Biochemist: This site poses a mixed problem. Greasy side chains lie beside a cluster of acids, with a lone arginine and several polar loop residues among them. A binder has to bury oil without stranding charge. The target is the tellurium resistance protein TerD, known from bacterial tellurite resistance.

Target sequence: MGITLSKGQKVDLTKGNPGLKNILVGLGWDTNKYDGGFDFDLDTAAFLTGASGSVTNDGDFVFYNNLKHTSGAVEHLGDNRTGEGDGDDEQIVVDLSKIPGEISKISFTVTIHDATERRQNFGQVSNSYIRIVDKDTNEELIKYELGEDFSIETAIVVAEIYKHNGEWKFNALGSGFEGGLAALCGNFGINL
Starting binder: SPEAMRRLIELKERVEEKFAVFKFWRDKLERDPGSPIADKAKHRLAYEQYDTARTMLENFLKSQ

Backbone model:
């Protein structure tokens, strides 16, 4: 039975779900319809970090141009999405058992493709969400709907999973940034 | 019209400019399989900018 979260809430992921190993992270949004000469193109990514909060190995940034983490723990599905009628715009899969020991957090993010030049921002995006599904049972465990808290932002750290006392937890963040992918990368220690 | 021709030239030049940056990063990544993750991100950004310029040109041509 799934739990719907509000911004700032934290919940146990593995403690309440013994044996949870494979999760599907579904991200979705609505842009309603075409406006301003460009379709909205949103990209999702995962940043794997340890105690520093910054990416320390090049493979720890998983996005369209680096789809699979070297550990095998995280894979961005890109155009290989599965599940008819799932509604997700993009999906990232995580095998919790393969996450390297030095990694204590995975942050899930969304950015708008060339937003400044296209005059686009998250104030024009609605019904954004992230959901966590037990991939082995197809049961939705957690959903966080971002609400309409954005105006000029072009990148969002949507949520994170993090390790606490040997267990994984979920944190609903909804933290918005101006400056798109470059600002997002800077937040995680990648200088473009 | 002179105005339309000036705009067409401007849009074509912008596409060429953005393609050159995109090509630079694409070619660099192809030469070096061990390229830093920052270069892969720069390649993605360059593609986005090229795609934007191309779309602007296409929309202009359709409007003529």
């Amino acid at each position: 039975m799934g739990i719907t979260l509000s911004k700032g809430q934290k919940v146990d992921l593995t403690k309440g779900n013994p044996g949870l190993k494979n999760i599907l992270v579904g991200l979705g949004w609505d842009t309603n319809k075409y406006d301003g000469g460009f379709d909205f193109d949103l990209d999702t990514a995962a940043f794997l970090t340890g105690a520093s909060g910054s990416v320390t190995n090049d493979g720890d940034f998983v996005f369209y141009n680096n789809l699979k983490h070297t550990s095998g723990a995280v894979e961005h599905l890109g155009d290989n999405r599965t599940g008819e009628g799932d509604g997700d715009d993009e999906q990232i899969v995580v095998d919790l058992s393969k996450i390297p020991g030095e990694i204590s957090k995975i942050s899930f993010t969304v950015t708008i493709h060339d937003a400044t030049e296209r005059r686009q921002n998250f104030g024009q995006v609605s019904n954004s969400y992230i959901r966590i599904v037990d991939k082995d049972t197809n049961e939705e465990l957690i959903k966080y709907e971002l609400g309409e808290d954005f105006s000029i932002e072009t990148a969002i750290v949507v949520a994170e999973i993090y390790k606490h006392n040997g267990e994984w937890k979920f944190n609903a963040l909804g933290s918005g940034f101006e400056g798109g992918l470059a600002a997002l990368c800077g937040n995680f220690g990648i200088n473009l | 019209s002179p105005e339309a021709m000036r705009r067409l030239i401007e849009l074509k030049e912008r596409v060429e400019e953005k393609f050159a940056v995109f090509k630079f990063w694409r070619d660099k990544l192809e030469r070096d399989p061990g390229s830093p993750i920052a270069d892969k991100a720069k390649h993605r950004l360059a593609y986005e900018q090229y795609d934007t310029a191309r779309t602007m040109l296409e929309n202009f041509l359709k409007s003529q």

Where do the two meet?

Structural biologist: Mostly along the binder's helix 2. Its I37 sits among target D58, F61, F63, N66 and I190, while R44 pairs with target D43 and D51 with target R118. Remember that all of this is computed: a structure prediction model's view of the interface, not a laboratory test, settles every outcome we discuss.

Biochemist: The first candidate carries K40E, R44K, Q49H and D51L, all on helix 2. Does this set reduce the binder's predicted affinity for the target?

Structural biologist: Yes, predicted affinity falls sharply, and the starting design stays the incumbent. There, K40 packs against target F63, R44 salt-bridges target D43 and packs on Y64 and N65, Q49 grazes D114, and D51 salt-bridges R118. The model finds no dependable placement for the candidate, so its new contacts can't be read. K40E probably adds unwelcome negative charge near an acidic surface, but four changes came together and none can be blamed alone.

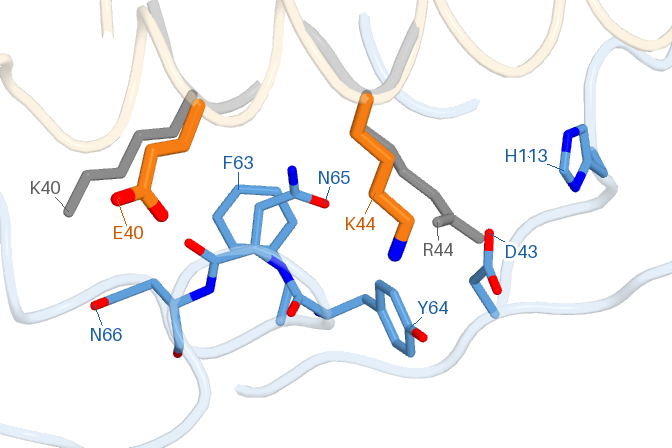
K40E and R44K beside target D43, F63, Y64, N65, N66 and H113: old side chains gray, new ones orange, target residues blue, with the variant laid onto the earlier pose. Throughout, dashed lines are the polar contacts of just the one model drawn; the description keeps to bonds found in a majority of the models.

Biochemist: Next, A38Y and D51Q on the starting design. Is this pair predicted to be favourable for binding?

Structural biologist: No, strongly unfavourable, and the incumbent is unchanged. A38 is a small residue that only brushes target I190, N191 and L192, and D51 holds its salt bridge to R118 while sitting near the like-charged D41. No trustworthy pose emerges for the pair. Tyrosine may simply be too bulky at 38, though the loss of charge at 51 isn't separated from it.

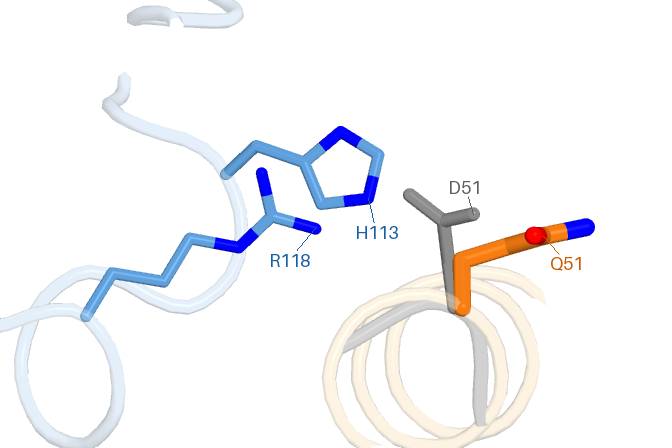
D51Q near target H113 and R118, with the variant laid onto the earlier pose.

Biochemist: Then K40H with T52I. Will they let the binder engage the target more strongly?

Structural biologist: No, far less strongly by prediction, so the incumbent holds. T52, further along helix 2, packs on target F38 and E117 and hydrogen-bonds to D114 and R118. K40 packs on F63. The candidate's own interface can't be resolved. Isoleucine has no side-chain group to replace threonine's hydrogen bonds, which may contribute, but K40H is a confounder.

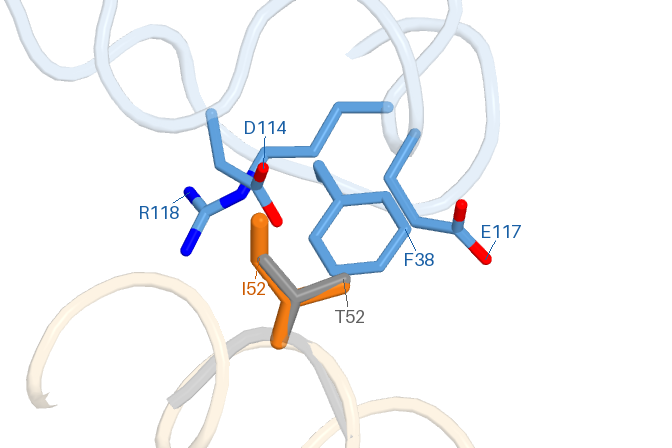
T52I near target F38, D114, E117 and R118, with the variant laid onto the earlier pose.

Biochemist: True or false: compared with the incumbent, I37N plus R44Q changes predicted binding very little?

Structural biologist: False; predicted binding deteriorates badly, and neither change is kept. I37 opens helix 2 and packs on target D58, F61, F63, N66 and I190, while its backbone hydrogen-bonds to D58. R44 supplies the salt bridge to D43. With both replaced, the model can't settle on a pose. Polar asparagine is a poor match for that greasy pocket, a likely factor, though R44Q may also matter.

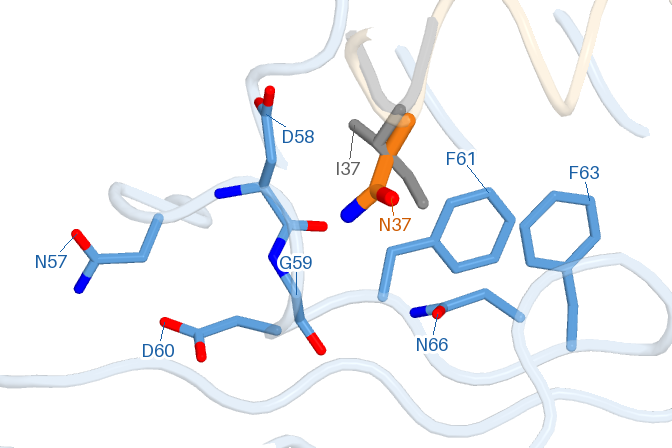
I37N near target N57, D58, G59, D60, F61, F63 and N66, with the variant laid onto the earlier pose.

Biochemist: The next candidate has A41V and T55I. Would they disrupt binding?

Structural biologist: No, they are predicted to enhance it, and both carry forward into a new incumbent. A41 touches target F63 and L192; V41 keeps those and adds F61, L181 and C185. At 55, both threonine and isoleucine pack on F38. I37 loses its packing on N66. The larger nonpolar surface at 41 plausibly helps, but the two changes aren't tested apart.

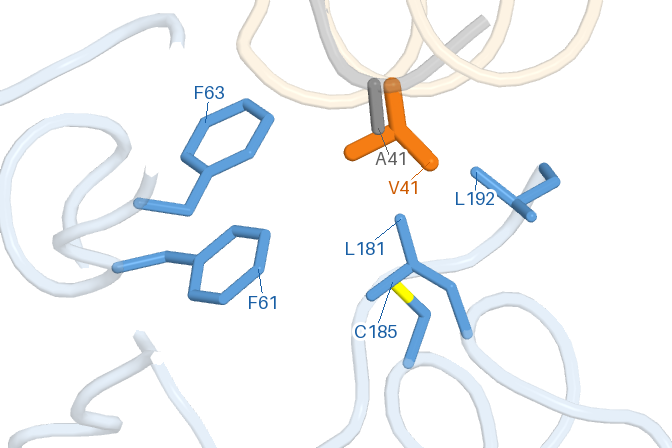
A41V near target F61, F63, L181, C185 and L192.

Biochemist: On that new incumbent: A38M, V41P, R44K and E48K. Claim: this variant and the incumbent bind about equally. True or false?

Structural biologist: False; the variant is predicted to bind far worse, and the incumbent remains. V41 fills the greasy patch just described. R44 salt-bridges target D43, packs on Y64 and hydrogen-bonds to H113. E48 packs on H113 and hydrogen-bonds to the backbone of D114, despite sitting near acidic D43. The variant has no reliable pose. Proline tends to break a helix, so V41P is a natural suspect, not a proven culprit.

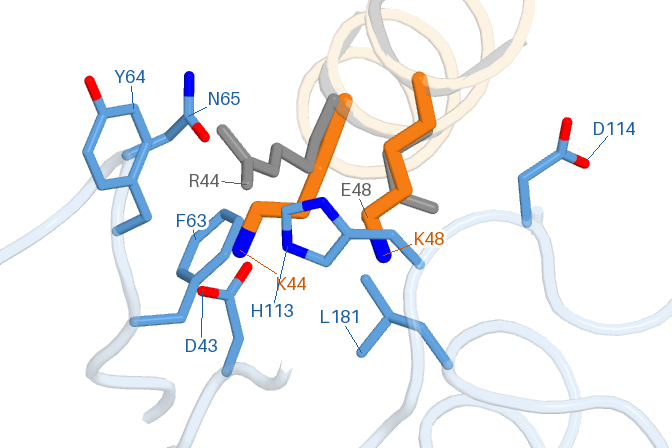
R44K and E48K near target D43, F63, Y64, N65, H113, D114 and L181, with the variant laid onto the earlier pose.

Biochemist: Now K40R and E48Y. Do they reduce the predicted affinity?

Structural biologist: No, predicted affinity increases, and both changes join the incumbent. K40 only skims target F63 and N65; R40 packs on both and hydrogen-bonds to the backbone of N65. E48 gives up its hydrogen bond to D114's backbone, and Y48 packs on D41 and H113 instead. Elsewhere I37 regains N66 but loses I190, and R44 loses its hydrogen bond to H113. Tyrosine also removes a negative charge from beside target D43, which may help, but the gain belongs to the pair.

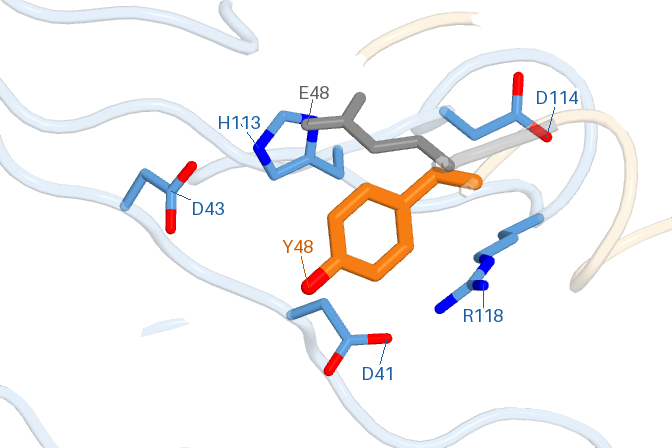
E48Y near target D41, D43, H113, D114 and R118.

Biochemist: Could you say whether I37L with I55T is a favourable pairing for predicted binding?

Structural biologist: Unfavourable, and by a wide margin, so the incumbent stands. I37 packs on target D58, F61, F63 and N66, and I55 packs on F38. The candidate yields no pose worth interpreting. I55T trims greasy surface facing F38, a possible cost. Leucine is as nonpolar as isoleucine, so the contacts don't explain what I37L contributes.

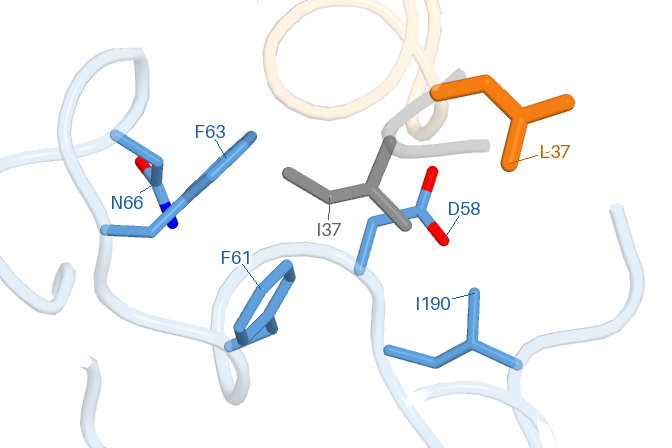
I37L near target D58, F61, F63, N66 and I190, with the variant laid onto the earlier pose.

Biochemist: Next, R40K, V41A, Y48E and Y50W. Will they let the binder engage more strongly?

Structural biologist: No, less strongly by prediction, and none is adopted. This time the pose is readable. K40 keeps target F63 but loses N65 and its backbone hydrogen bond. A41 keeps only L192 out of V41's five partners. E48 returns to H113 and the backbone of D114, again close to D43. Position 50 has no steady target contact with either residue. I37 regains I190 and R44 regains its hydrogen bond to H113, yet the whole is weaker, perhaps because less nonpolar surface is buried at 41.

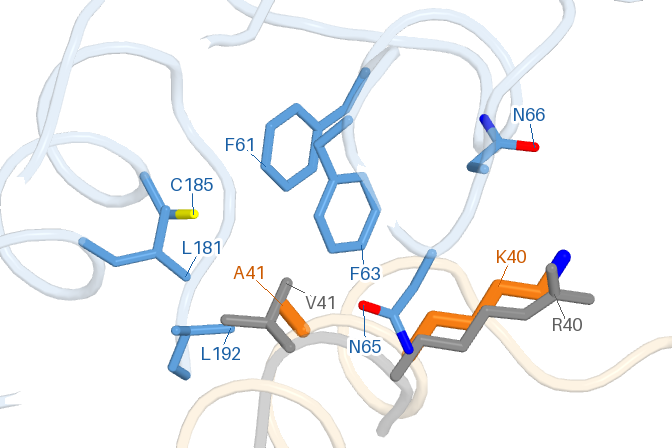
R40K and V41A near target F61, F63, N65, N66, L181, C185 and L192.

Biochemist: True or false: L29P, R44K, L45Q and T52S together change predicted binding very little?

Structural biologist: False; predicted binding deteriorates severely, and the incumbent stays. L29, on helix 1, has no steady target contact before or after. K44 still packs on target Y64 and H113 but loses the salt bridge to D43. L45 packs on L181, whereas Q45 only grazes A182 and L192. S52 keeps F38 and the hydrogen bonds to D114 and R118 but drops E117. Swapping greasy L45 for a polar residue likely hurts, though proline in helix 1 could matter as much.

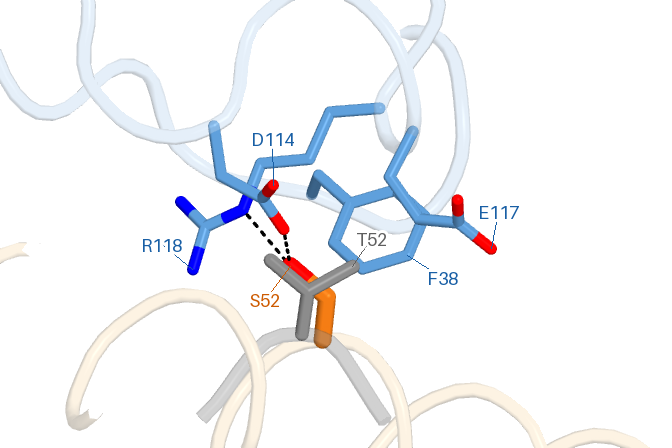
T52S near target F38, D114, E117 and R118.

Biochemist: Would P36A and D51N disrupt binding?

Structural biologist: No, predicted binding looks undisturbed, though the incumbent is retained without them. Position 36, in the loop before helix 2, skims target D58 either way. D51 salt-bridges R118 but sits near like-charged D41; N51 only brushes both. Perhaps losing the attraction and losing the repulsion roughly cancel.

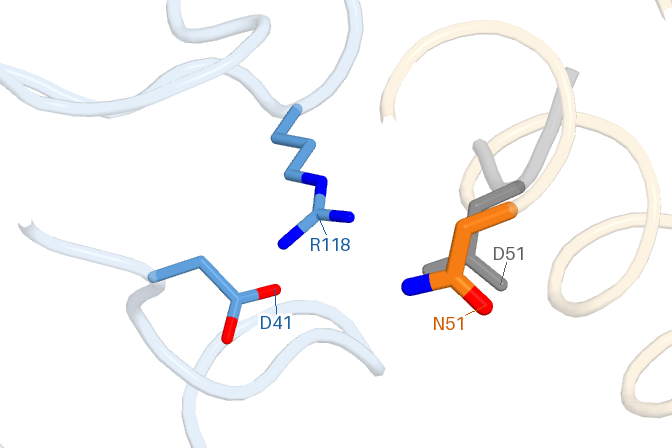
D51N near target D41 and R118.

Biochemist: Take I37V, A38V, R44Q and I55K. Claim: this variant and the incumbent bind about equally. True or false?

Structural biologist: False; the variant is predicted to bind much worse, and nothing carries over. The incumbent's I37 fills its pocket, A38 lightly touches target N191 and L192, R44 salt-bridges D43, and I55 packs on F38. The variant's placement is too uncertain to show what replaces these. A charged lysine facing F38 is one plausible problem among four changes.

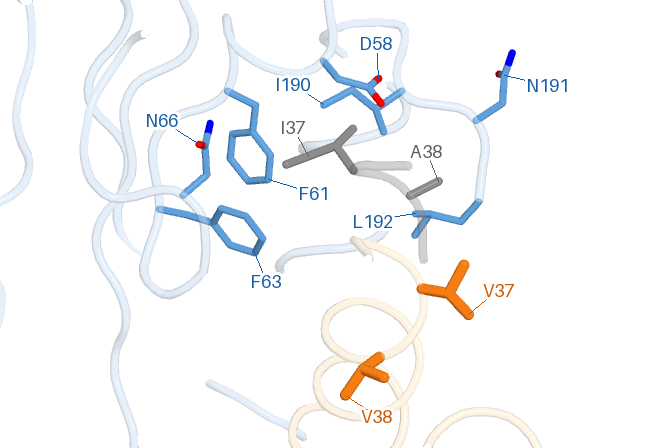
I37V and A38V near target D58, F61, F63, N66, I190, N191 and L192, with the variant laid onto the earlier pose.

Biochemist: What about H43D and R44Q? Does this pair reduce predicted affinity?

Structural biologist: Yes, predicted affinity drops heavily, and the incumbent holds. The binder's H43 has no steady target contact, while its neighbour R44 salt-bridges target D43 and packs on Y64 and H113. The pair leaves no confident picture of the interface. It removes a positive charge and adds a negative one near an acidic target surface, a likely handicap, but the two changes aren't separated.

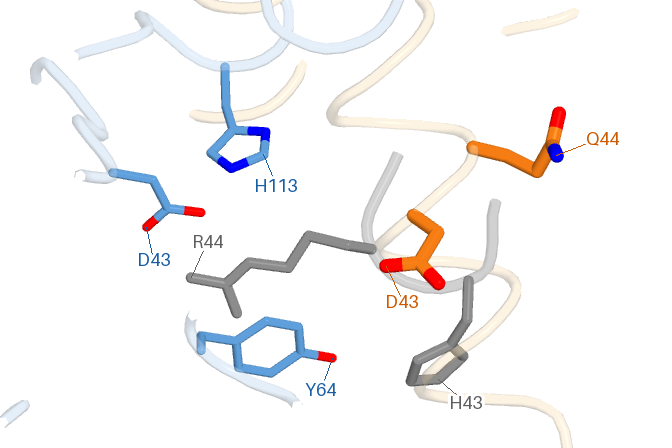
H43D and R44Q near target D43, Y64 and H113, with the variant laid onto the earlier pose.

Biochemist: Is I37M with Y48F predicted to be favourable?

Structural biologist: Neutral, neither favourable nor harmful, so the incumbent stays as it is. M37 keeps the packing on target D58, F61, F63 and N66 and the backbone hydrogen bond to D58. F48 packs on D41 and H113 just as Y48 does, and R44 gains packing on F63. The substitutes are similarly nonpolar or aromatic, which fits the small effect.

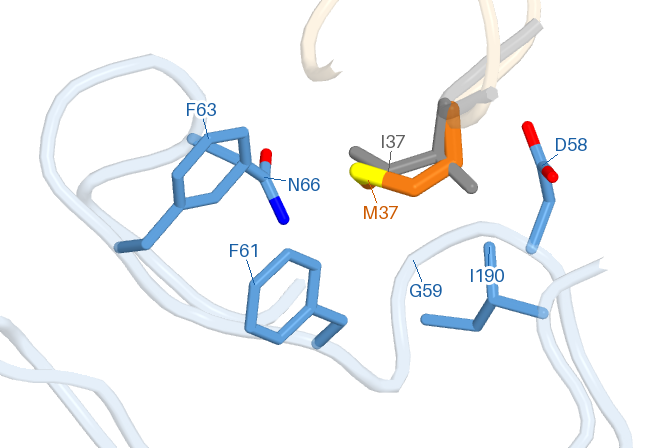
I37M near target D58, G59, F61, F63, N66 and I190.

Biochemist: Now A20E, R40Q, R44Y and Y48N. Will they let the binder engage more strongly?

Structural biologist: No, much less strongly by prediction, and the incumbent is kept. A20, on helix 1, has no steady target contact. R40 packs on target F63 and N65 and hydrogen-bonds to N65's backbone, R44 salt-bridges D43, and Y48 packs on D41 and H113. The model offers no pose to compare. Two positive charges vanish near target acids, which may weaken attraction, but no single change is isolated.

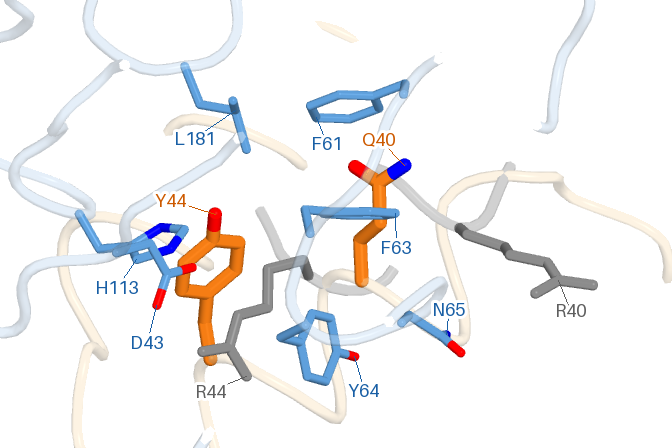
R40Q and R44Y near target D43, F61, F63, Y64, N65, H113 and L181, with the variant laid onto the earlier pose.

Biochemist: And H43F, R44Q, Y48E and Q49K. True or false: predicted binding changes very little?

Structural biologist: False; predicted binding improves, and all four changes carry forward. F43 packs on target N65, where H43 had no steady contact. Q44 gives up the salt bridge to D43 and the packing on Y64 and H113 for a hydrogen bond to N65. E48 packs on H113, hydrogen-bonds to D114's backbone, and makes a backbone hydrogen bond to R118, though it sits near D43 again. K49 turns a faint touch on D114 into a salt bridge, and I37 regains I190. That new charge pairing plausibly helps, but the credit belongs to the set.

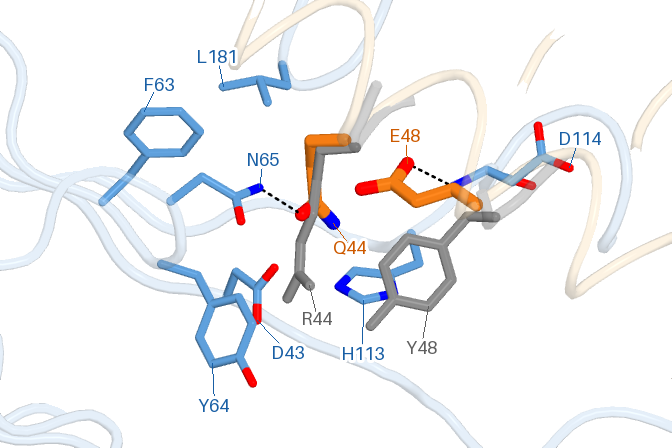
R44Q and Y48E near target D43, F63, Y64, N65, H113, D114 and L181.

Biochemist: So which design finishes as the overall best?

Structural biologist: This last one, predicted to be far better than the start. It differs by K40R, A41V, H43F, R44Q, Q49K and T55I; position 48 is back to glutamate.

Final binder: SPEAMRRLIELKERVEEKFAVFKFWRDKLERDPGSPIADRVKFQLAYEKYDTARIMLENFLKSQ

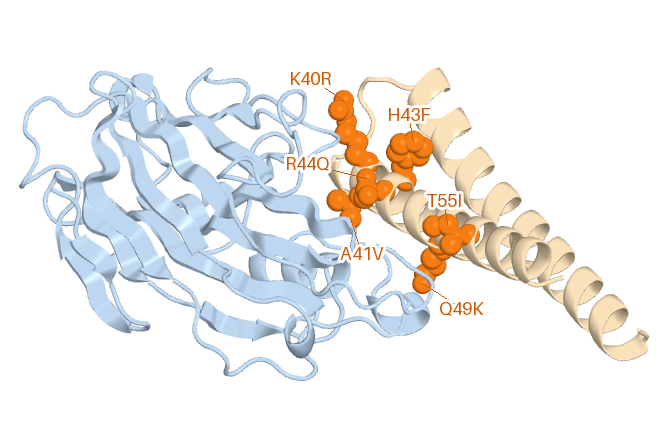
The whole final complex, target pale blue and binder pale orange, with side chains that differ from the start as orange spheres.

Biochemist: What does this target want from a binder, then?

Structural biologist: The predictions favor a nonpolar spine on helix 2. Position 37 suits isoleucine, and methionine looks tolerable; asparagine, leucine and valine appear only in failing groups. Valine at 41 reaches target F61, F63, L181, C185 and L192. Leucine at 45 meets L181, and isoleucine at 55 meets F38. Position 38 is best left small, since tyrosine, methionine and valine all came with large losses.

Around that spine, polar groups need partners. Arginine at 40 serves target F63 and N65, threonine at 52 serves D114 and R118, and lysine at 49 pairs with D114. Position 51 accepts aspartate or asparagine.

Biochemist: And where does context matter?

Structural biologist: At 44, above all. Arginine pairs with target D43, yet glutamine works in the final design alongside F43, E48 and K49, after failing in other company. Lysine there appears only in losing sets. Position 48 accepts glutamate, tyrosine or phenylalanine in the right setting.

The predictions advise against proline within the helices, polar or charged residues facing the greasy patch, and extra negative charge at 40 or 43. Most of these warnings come from grouped changes, so they are leads to test singly, not settled rules.